Scientist: A tyrosine on one of the target's helices, with binder side chains gathered around it, is the landmark of this site. The target is TsaE, a tRNA threonylcarbamoyladenosine biosynthesis protein from Gammaproteobacteria, with this sequence: MQKVSFKIEGEAKTVKLGALLSKLCVPLCKELKRSILINLEGDLGAGKTTFSKGFIRACGYDDLVRSPTYTLVEPYEFSDFSVYHFDLYRLVDPEELEYMGIRDYFEKTSVCLIEWPDKAEGLIPEADVIVHFIYSEQKRDVVIESKLLEQSSLEQISEQINK

The starting design is an 83-residue minibinder: GVAALARAVARFQREGATDAEIEALLMRVYGEQSRLFEEKRRYDREGSTDAARFNRIRSELKALKGMVETLHAMLREQRRRRQ

Co-folded model of the target and the binder:
């Protein structure tokens, strides 16, 4: 498990972090021809949705990015890959994921951004990347863990994020 | 409703649809699933024994699941053809 930690402040840095992760994960999902799962962990308002917006816009999406409301997932299609933004905050019974055919999202050339992954109670695969947002003294401590991304790539994010 | 969504799925199968159109219909199906899951929770909370209502909820959720499977299959096939 490769890991990096750093602090960021403000919405602009959170958006930038999303963009930096997209530059690593989108080419990788195309190379591997499979889904890359990114779990976004943190309390309500910790930056998960802001990160997701930054990620999706960096892929070239020019319209309004919103969290899913009652559908639990919002798709973003690009010519040779997709991004699927899951927000499981309102999920009551994990078995509802079976009815939506959730497994299909993990078998595409895609990146899945998953807010509130614990709500799925093991019905989703192990994440390839975990981003922890920890609110502290009006800043965010960010921890990125991955078995997929190389340590040098993670360190490069740490070096670039506050420039 | 469920019948209208089923007709839309059948139309997409017959006439084709873009990925965006299929995904939009999926979001509508998920919305209806969410509504029915909430109705099922109310049924349970009320301690209801209304067999017709229970059977309708179950039948409609099964139909919606079939539509989801069909729509995902259509997306897989369209993406495969573009390779």
């Amino acid at each position: 498990m490769q890991k990096v930690s750093f602090k960021i402040e403000g919405e602009a840095k959170t958006v930038k972090l999303g963009a930096l992760l997209s530059k690593l994960c989108v080419p990788l999902c195309k190379e591997l021809k499979r889904s890359i799962l990114i779990n976004l962990e943190g309390d309500l308002g910790a930056g998960k949705t802001t990160f997701s917006k930054g990620f999706i816009r960096a892929c070239g999406y020019d319209d309004l990015v919103r969290s899913p409301t009652y559908t639990l997932v919002e798709p973003y299609e690009f010519s040779d890959f997709s991004v699927y933004h899951f927000d499981l905050y309102r999920l009551v019974d994990p078995e509802e994921l079976e009815y939506m055919g959730i497994r299909d999202y993990f078998e595409k050339t895609s990146v899945c951004l998953i807010e509130w992954p614990d709500k799925a109670e093991g019905l989703i695969p192990e994440a390839d990347v975990i981003v922890h947002f920890i609110y502290s003294e009006q800043k965010r401590d960010v921890v990125i863990e991955s078995k997929l991304l190389e340590q040098s790539s993670l360190e490069q994010i740490s070096e670039q994020i506050n420039k | 409703g469920v019948a209208a969504l089923a007709r839309a799925v059948a139309r997409f199968q017959r006439e084709g649809a873009t990925d965006a159109e299929i995904e939009a219909l999926l979001m509508r199906v998920y919305g209806e699933q969410s509504r029915l899951f909430e109705e099922k929770r109310r049924y349970d909370r009320e301690g209801s024994t209304d067999a017709a209502r229970f059977n309708r909820i179950r039948s409609e959720l099964k139909a919606l699941k079939g539509m989801v499977e069909t729509l995902h299959a259509m997306l897989r096939e369209q993406r495969r053809r573009r390779q």

Colleague: That landmark is the target's Tyr99. All structures and binding outcomes here are computed, not measured. Each step is compared with the incumbent, the best design so far.

Scientist: What happens with Val68 to Asn, in the binder's third helix?

Colleague: It is predicted to be very harmful. Val68 rests against the target's Met100, and with Asn there is no reliable model of the complex. A polar amide probably makes a poor partner for that greasy side chain.

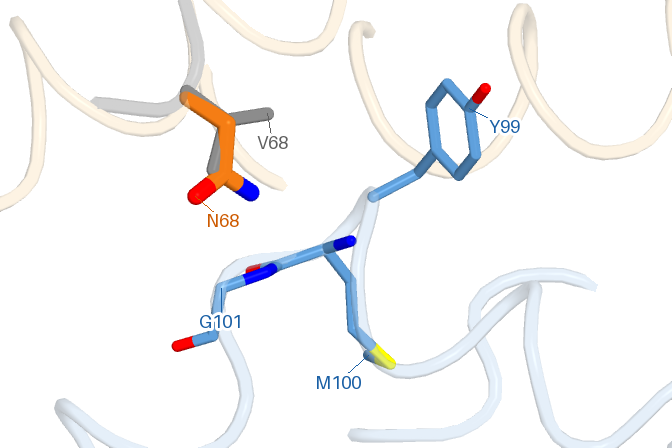
Val68 to Asn, overlaid on the incumbent's pose, with the old side chain gray, the new one orange and target residues Tyr99, Met100 and Gly101 blue. Here and below, any dashes link polar atoms that lie close in one sampled model; the discussion ignores those that don't recur across predictions.

Scientist: And Arg41 to Asp, in the binder's second helix?

Colleague: That ranks lower. Arg41 touches the target's Val92 and forms a salt bridge with Glu96. The variant sits differently, with Asp41 only grazing the target's Glu11. A negative charge may be unwelcome beside the acidic stretch around Glu96.

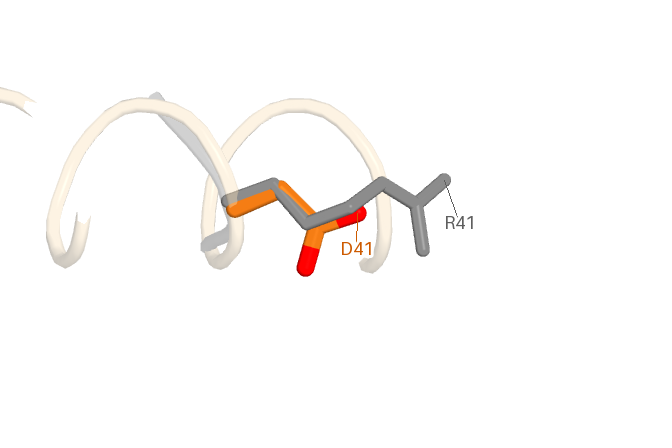
Arg41 to Asp, with the old binder overlaid on the new pose and no target residue near enough to draw.

Scientist: What about Gln33 to Ile, on the same helix?

Colleague: The predicted effect is strongly positive, and this becomes the incumbent. Gln33 lies against the target's Tyr99 and hydrogen-bonds to its backbone. Ile gives up the bond but keeps the packing, which suggests that a hydrophobic partner suits the ring better. Elsewhere, the binder's Phe37 gains contact with target Asp93, while its Tyr30 loses target Thr71 and its Arg41 loses the salt bridge.

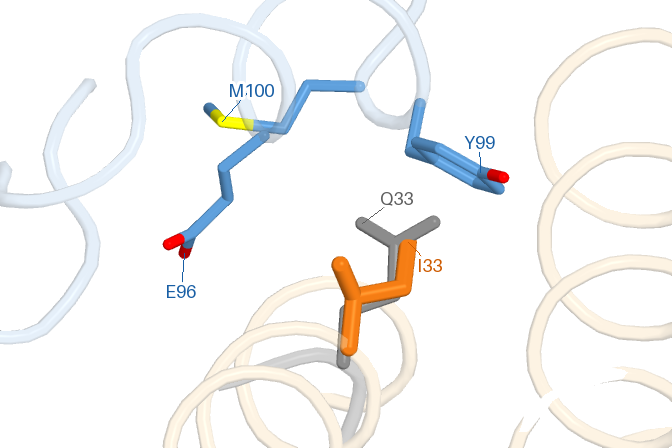
Gln33 to Ile, with target residues Glu96, Tyr99 and Met100.

Scientist: How does the binder fare with Phe37 to Asn?

Colleague: It ranks far lower. Phe37 spreads across the target's Asp93, Glu96 and Tyr99, whereas the Asn variant cannot be placed with confidence. A small polar group presumably cannot replace the broad face of the ring.

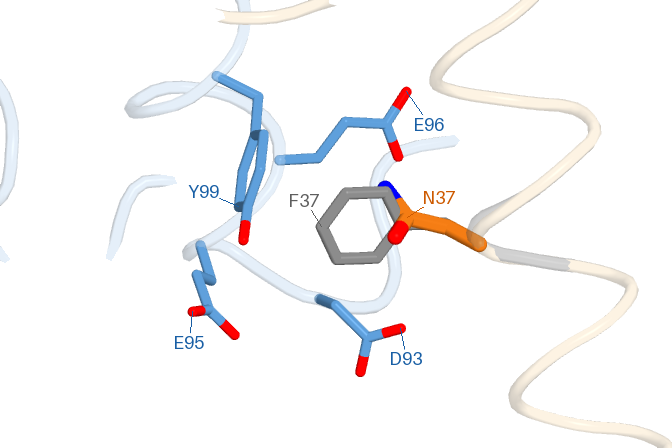
Phe37 to Asn, overlaid on the incumbent's pose, with target residues Asp93, Glu95, Glu96 and Tyr99.

Scientist: Suppose the substitution is Ile33 to Val.

Colleague: That is expected to be a weaker binder. Both residues touch the target's Tyr99, so the contacts alone don't explain it. Val is one carbon smaller and may fill the space less snugly.

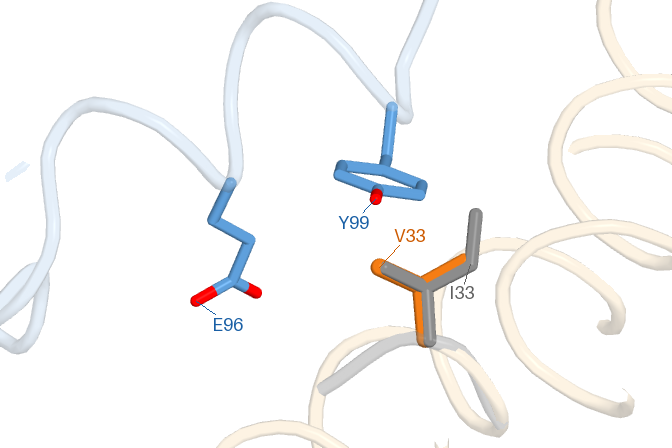
Ile33 to Val, beside target residues Glu96 and Tyr99.

Scientist: What does Leu61 to Tyr do on the binder's third helix?

Colleague: It is predicted to be highly deleterious. Leu61 is another partner of the target's Tyr99, and with Tyr in its place no dependable binding arrangement emerges. The larger, rigid ring may crowd a space that fits leucine.

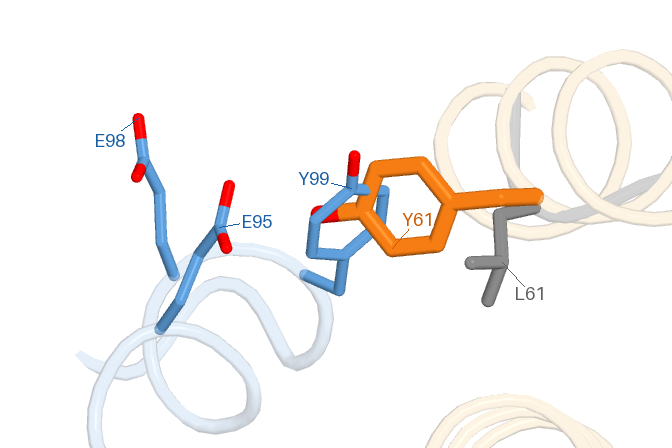
Leu61 to Tyr, overlaid on the incumbent's pose, with target residues Glu95, Glu98 and Tyr99.

Scientist: And Tyr30 to Ile, back on the second helix?

Colleague: It is predicted to be neutral, so the incumbent keeps Tyr30. That ring contacts the target's Val73, Met100 and Tyr105, with hydrogen bonds to Tyr105 and the Met100 backbone. Ile retains only the packing against Met100. New hydrogen bonds from the binder's Glu23 and His72, to target Tyr84 and Lys108 respectively, may compensate, although binder Asp19 also comes near the like-charged Glu77 of the target.

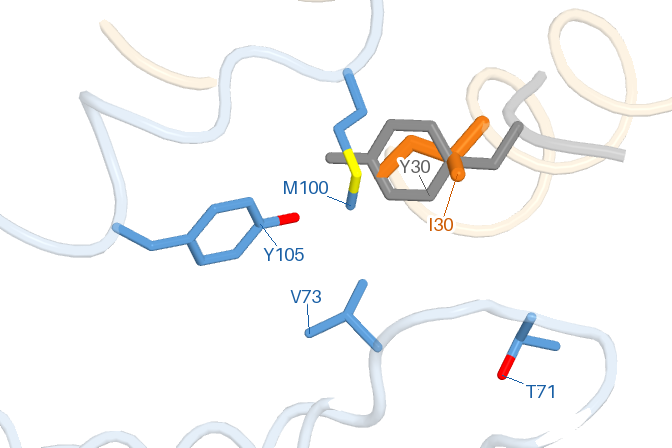
Tyr30 to Ile, among target residues Thr71, Val73, Met100 and Tyr105.

Scientist: What about its neighbor, Gly31 to Leu?

Colleague: That is predicted to be helpful, and it joins Ile33 in the incumbent. Gly31 has no consistent contact, while Leu reaches Tyr70 and Thr71 in a target loop. The added packing is a likely reason, and leucine also favors a helix more than glycine does.

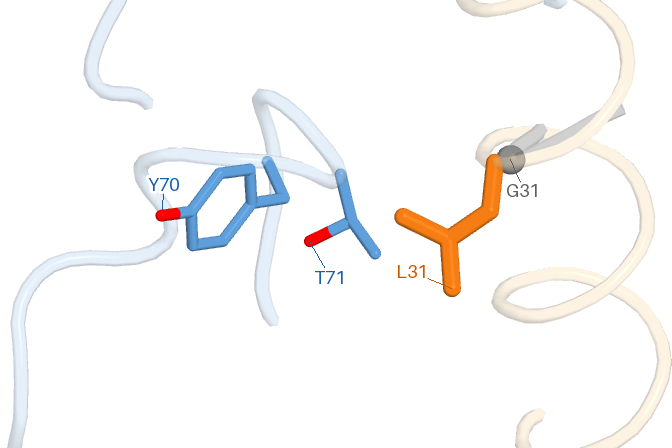
Gly31 to Leu, with target residues Tyr70 and Thr71.

Scientist: How does His72 to Arg turn out, in the binder's third helix?

Colleague: The predicted effect is strongly negative. His72 sits against the target's Asp104 and Tyr105 and hydrogen-bonds to the Met100 backbone. Arg keeps that packing and adds a salt bridge to Asp104 and a hydrogen bond to Tyr105, but loses the backbone bond. The binder's Glu23 also stops packing against target Pro75 and Glu77. Histidine's compact fit seems to be worth more than the extra charge pair.

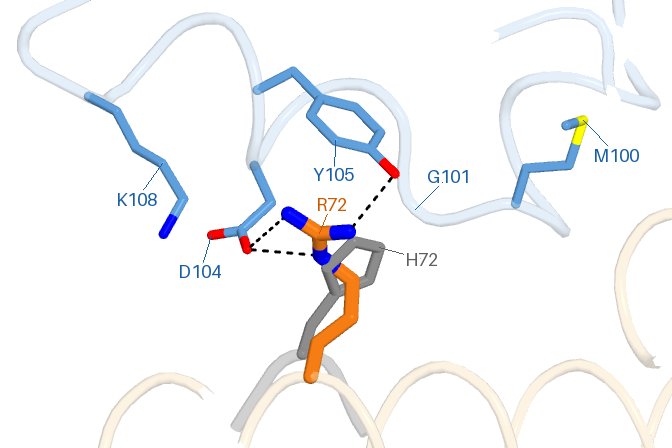
His72 to Arg, with target residues Met100, Gly101, Asp104, Tyr105 and Lys108.

Scientist: And if the binder takes Phe37 to Arg?

Colleague: It is expected to be a much weaker binder. In this incumbent Phe37 covers the target's Asp93, Glu95, Glu96 and Tyr99, and the Arg variant yields no trustworthy pose. Since Asn also fares badly, the position appears to need the ring's shape and nonpolar surface, despite its acidic surroundings.

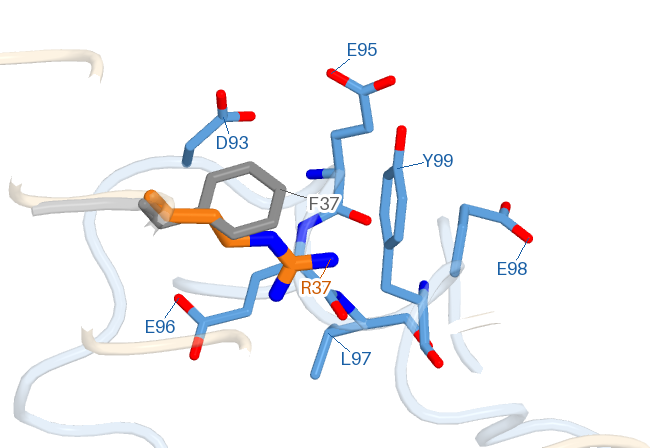
Phe37 to Arg, overlaid on the incumbent's pose, with target residues including Asp93, Glu95, Glu96 and Tyr99.

Scientist: What comes of Leu31 to Ala?

Colleague: This step is predicted to be harmful. Ala makes no lasting contact where Leu meets the target's Tyr70 and Thr71, and the binder's Met27 loses Thr71 too. New hydrogen bonds from binder Ser34 and Arg79, to target Glu96 and Tyr84 respectively, apparently don't compensate. Alanine also favors helices, so leucine's advantage probably lies in its reach.

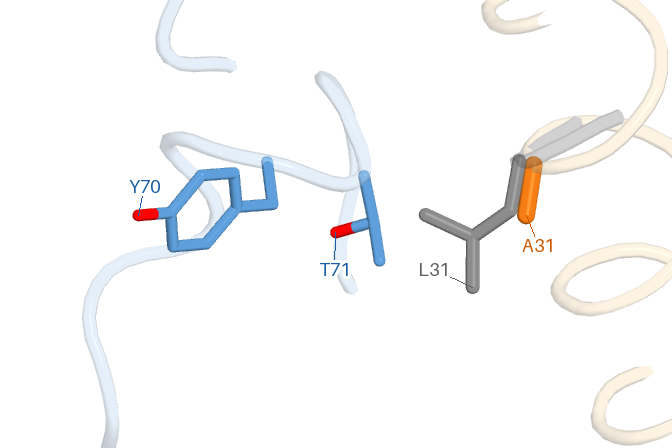
Leu31 to Ala, with target residues Tyr70 and Thr71.

Scientist: And Arg76 to Leu, on the binder's third helix?

Colleague: It ranks far lower. Arg76 forms a salt bridge with the target's Asp104, while Leu finds no stable partner. The binder's His72 loses its Asp104 contact and Met100 backbone bond, and its Glu23 stops packing against target Glu77. Hydrogen bonds appear from His72 to target Tyr105 and from binder Ser34 to target Glu96. The salt bridge may help hold this part of the helix in position.

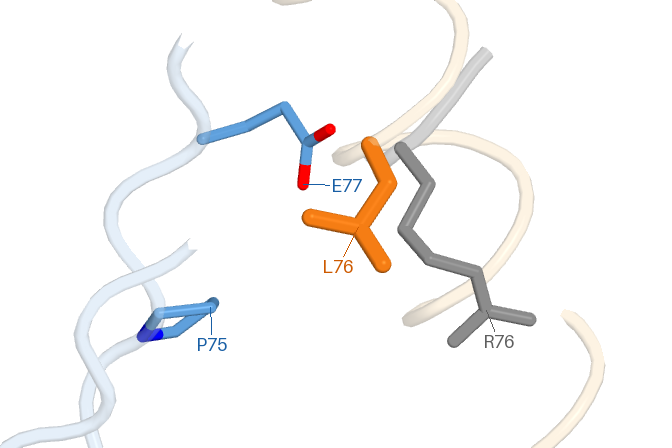
Arg76 to Leu, with the old binder overlaid on the new pose and target residues Pro75 and Glu77 drawn.

Scientist: What is the effect of Met27 to Lys, in the binder's second helix?

Colleague: It is predicted to be deleterious. Met27 lies across the target's Thr71, Val73 and Pro75. Lys keeps Thr71 and forms a salt bridge with target Glu74, but leaves the two nonpolar strand residues, and binder Glu23 loses its packing with target Glu77. The charge pair seems a poor trade for that hydrophobic cover.

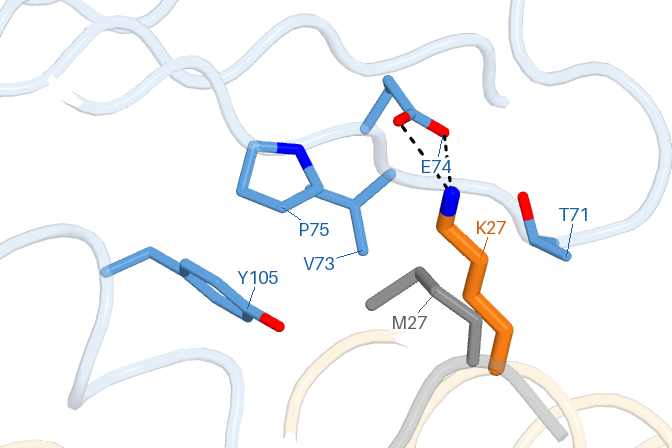
Met27 to Lys, with target residues Thr71, Val73, Glu74, Pro75 and Tyr105.

Scientist: How about Ile33 to Ala?

Colleague: The predicted effect is large and negative. Ile33 leans on the target's Tyr99, and with Ala the binder has no convincing placement. Taken with Val, this suggests that the more nonpolar bulk is removed here, the greater the cost.

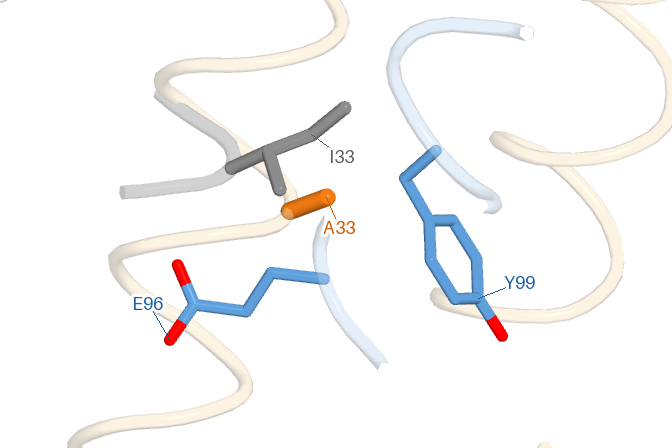
Ile33 to Ala, with target residues Glu96 and Tyr99.

Scientist: And Glu23 to Asn, earlier in that helix?

Colleague: It is predicted to be beneficial and is carried forward. Glu23 touches the target's Pro75 and Glu77, putting two negative charges close together. Asn keeps the Pro75 contact and hydrogen-bonds to Glu77, plausibly turning repulsion into attraction. The binder's His72 gains a hydrogen bond to the target's Gly101 backbone, while its Arg79 gains one to target Ser82 and is no longer near the like-charged Lys108.

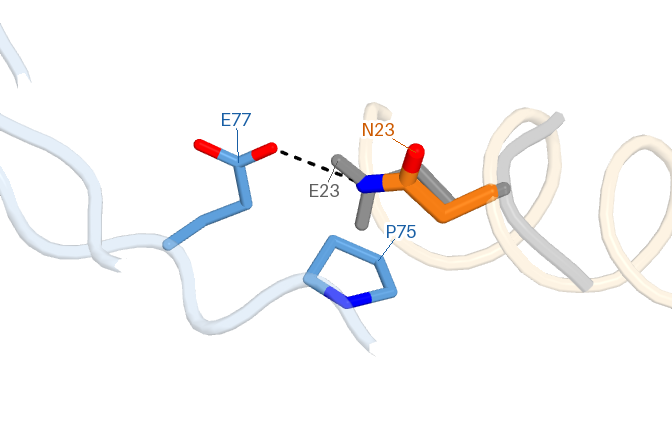
Glu23 to Asn, beside target residues Pro75 and Glu77.

Scientist: Which design ranks highest overall?

Colleague: The one combining Gln33 to Ile, Gly31 to Leu and Glu23 to Asn. It ranks far higher than the start, and its interface is predicted with confidence. Its sequence is: GVAALARAVARFQREGATDAEINALLMRVYLEISRLFEEKRRYDREGSTDAARFNRIRSELKALKGMVETLHAMLREQRRRRQ

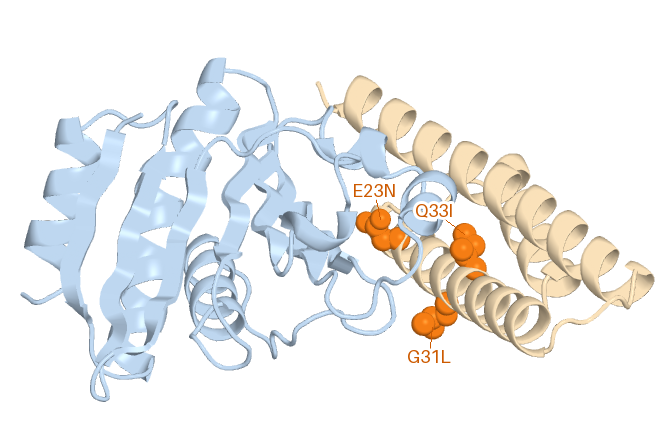
The whole final complex, with the target pale blue, the binder pale orange and the side chains that differ from the start as orange spheres.

Scientist: So what does this target want from a binder?

Colleague: The predictions favor closely fitted nonpolar side chains around the target's Tyr99 and Met100. On the binder, that means Ile33, an aromatic Phe37 and Leu61 against the tyrosine, and Val68 against the methionine. Binder Met27 and Leu31 extend the cover to the target's strand and loop between Tyr70 and Pro75, while position 30 accepts either Tyr or Ile.

Around that core, they favor specific polar partners: a neutral Asn23 for the target's Glu77, His72 for its backbone at Met100 and Gly101, and a positive Arg76 for its Asp104.

They disfavor acidic residues at binder positions 23 and 41, shorter side chains at 31 and 33, a bulky ring at 61, polar replacements at 27, 37 and 68, and Leu at 76. They also caution against gaining a salt bridge at the expense of existing packing or a backbone hydrogen bond, as with Lys27 and Arg72.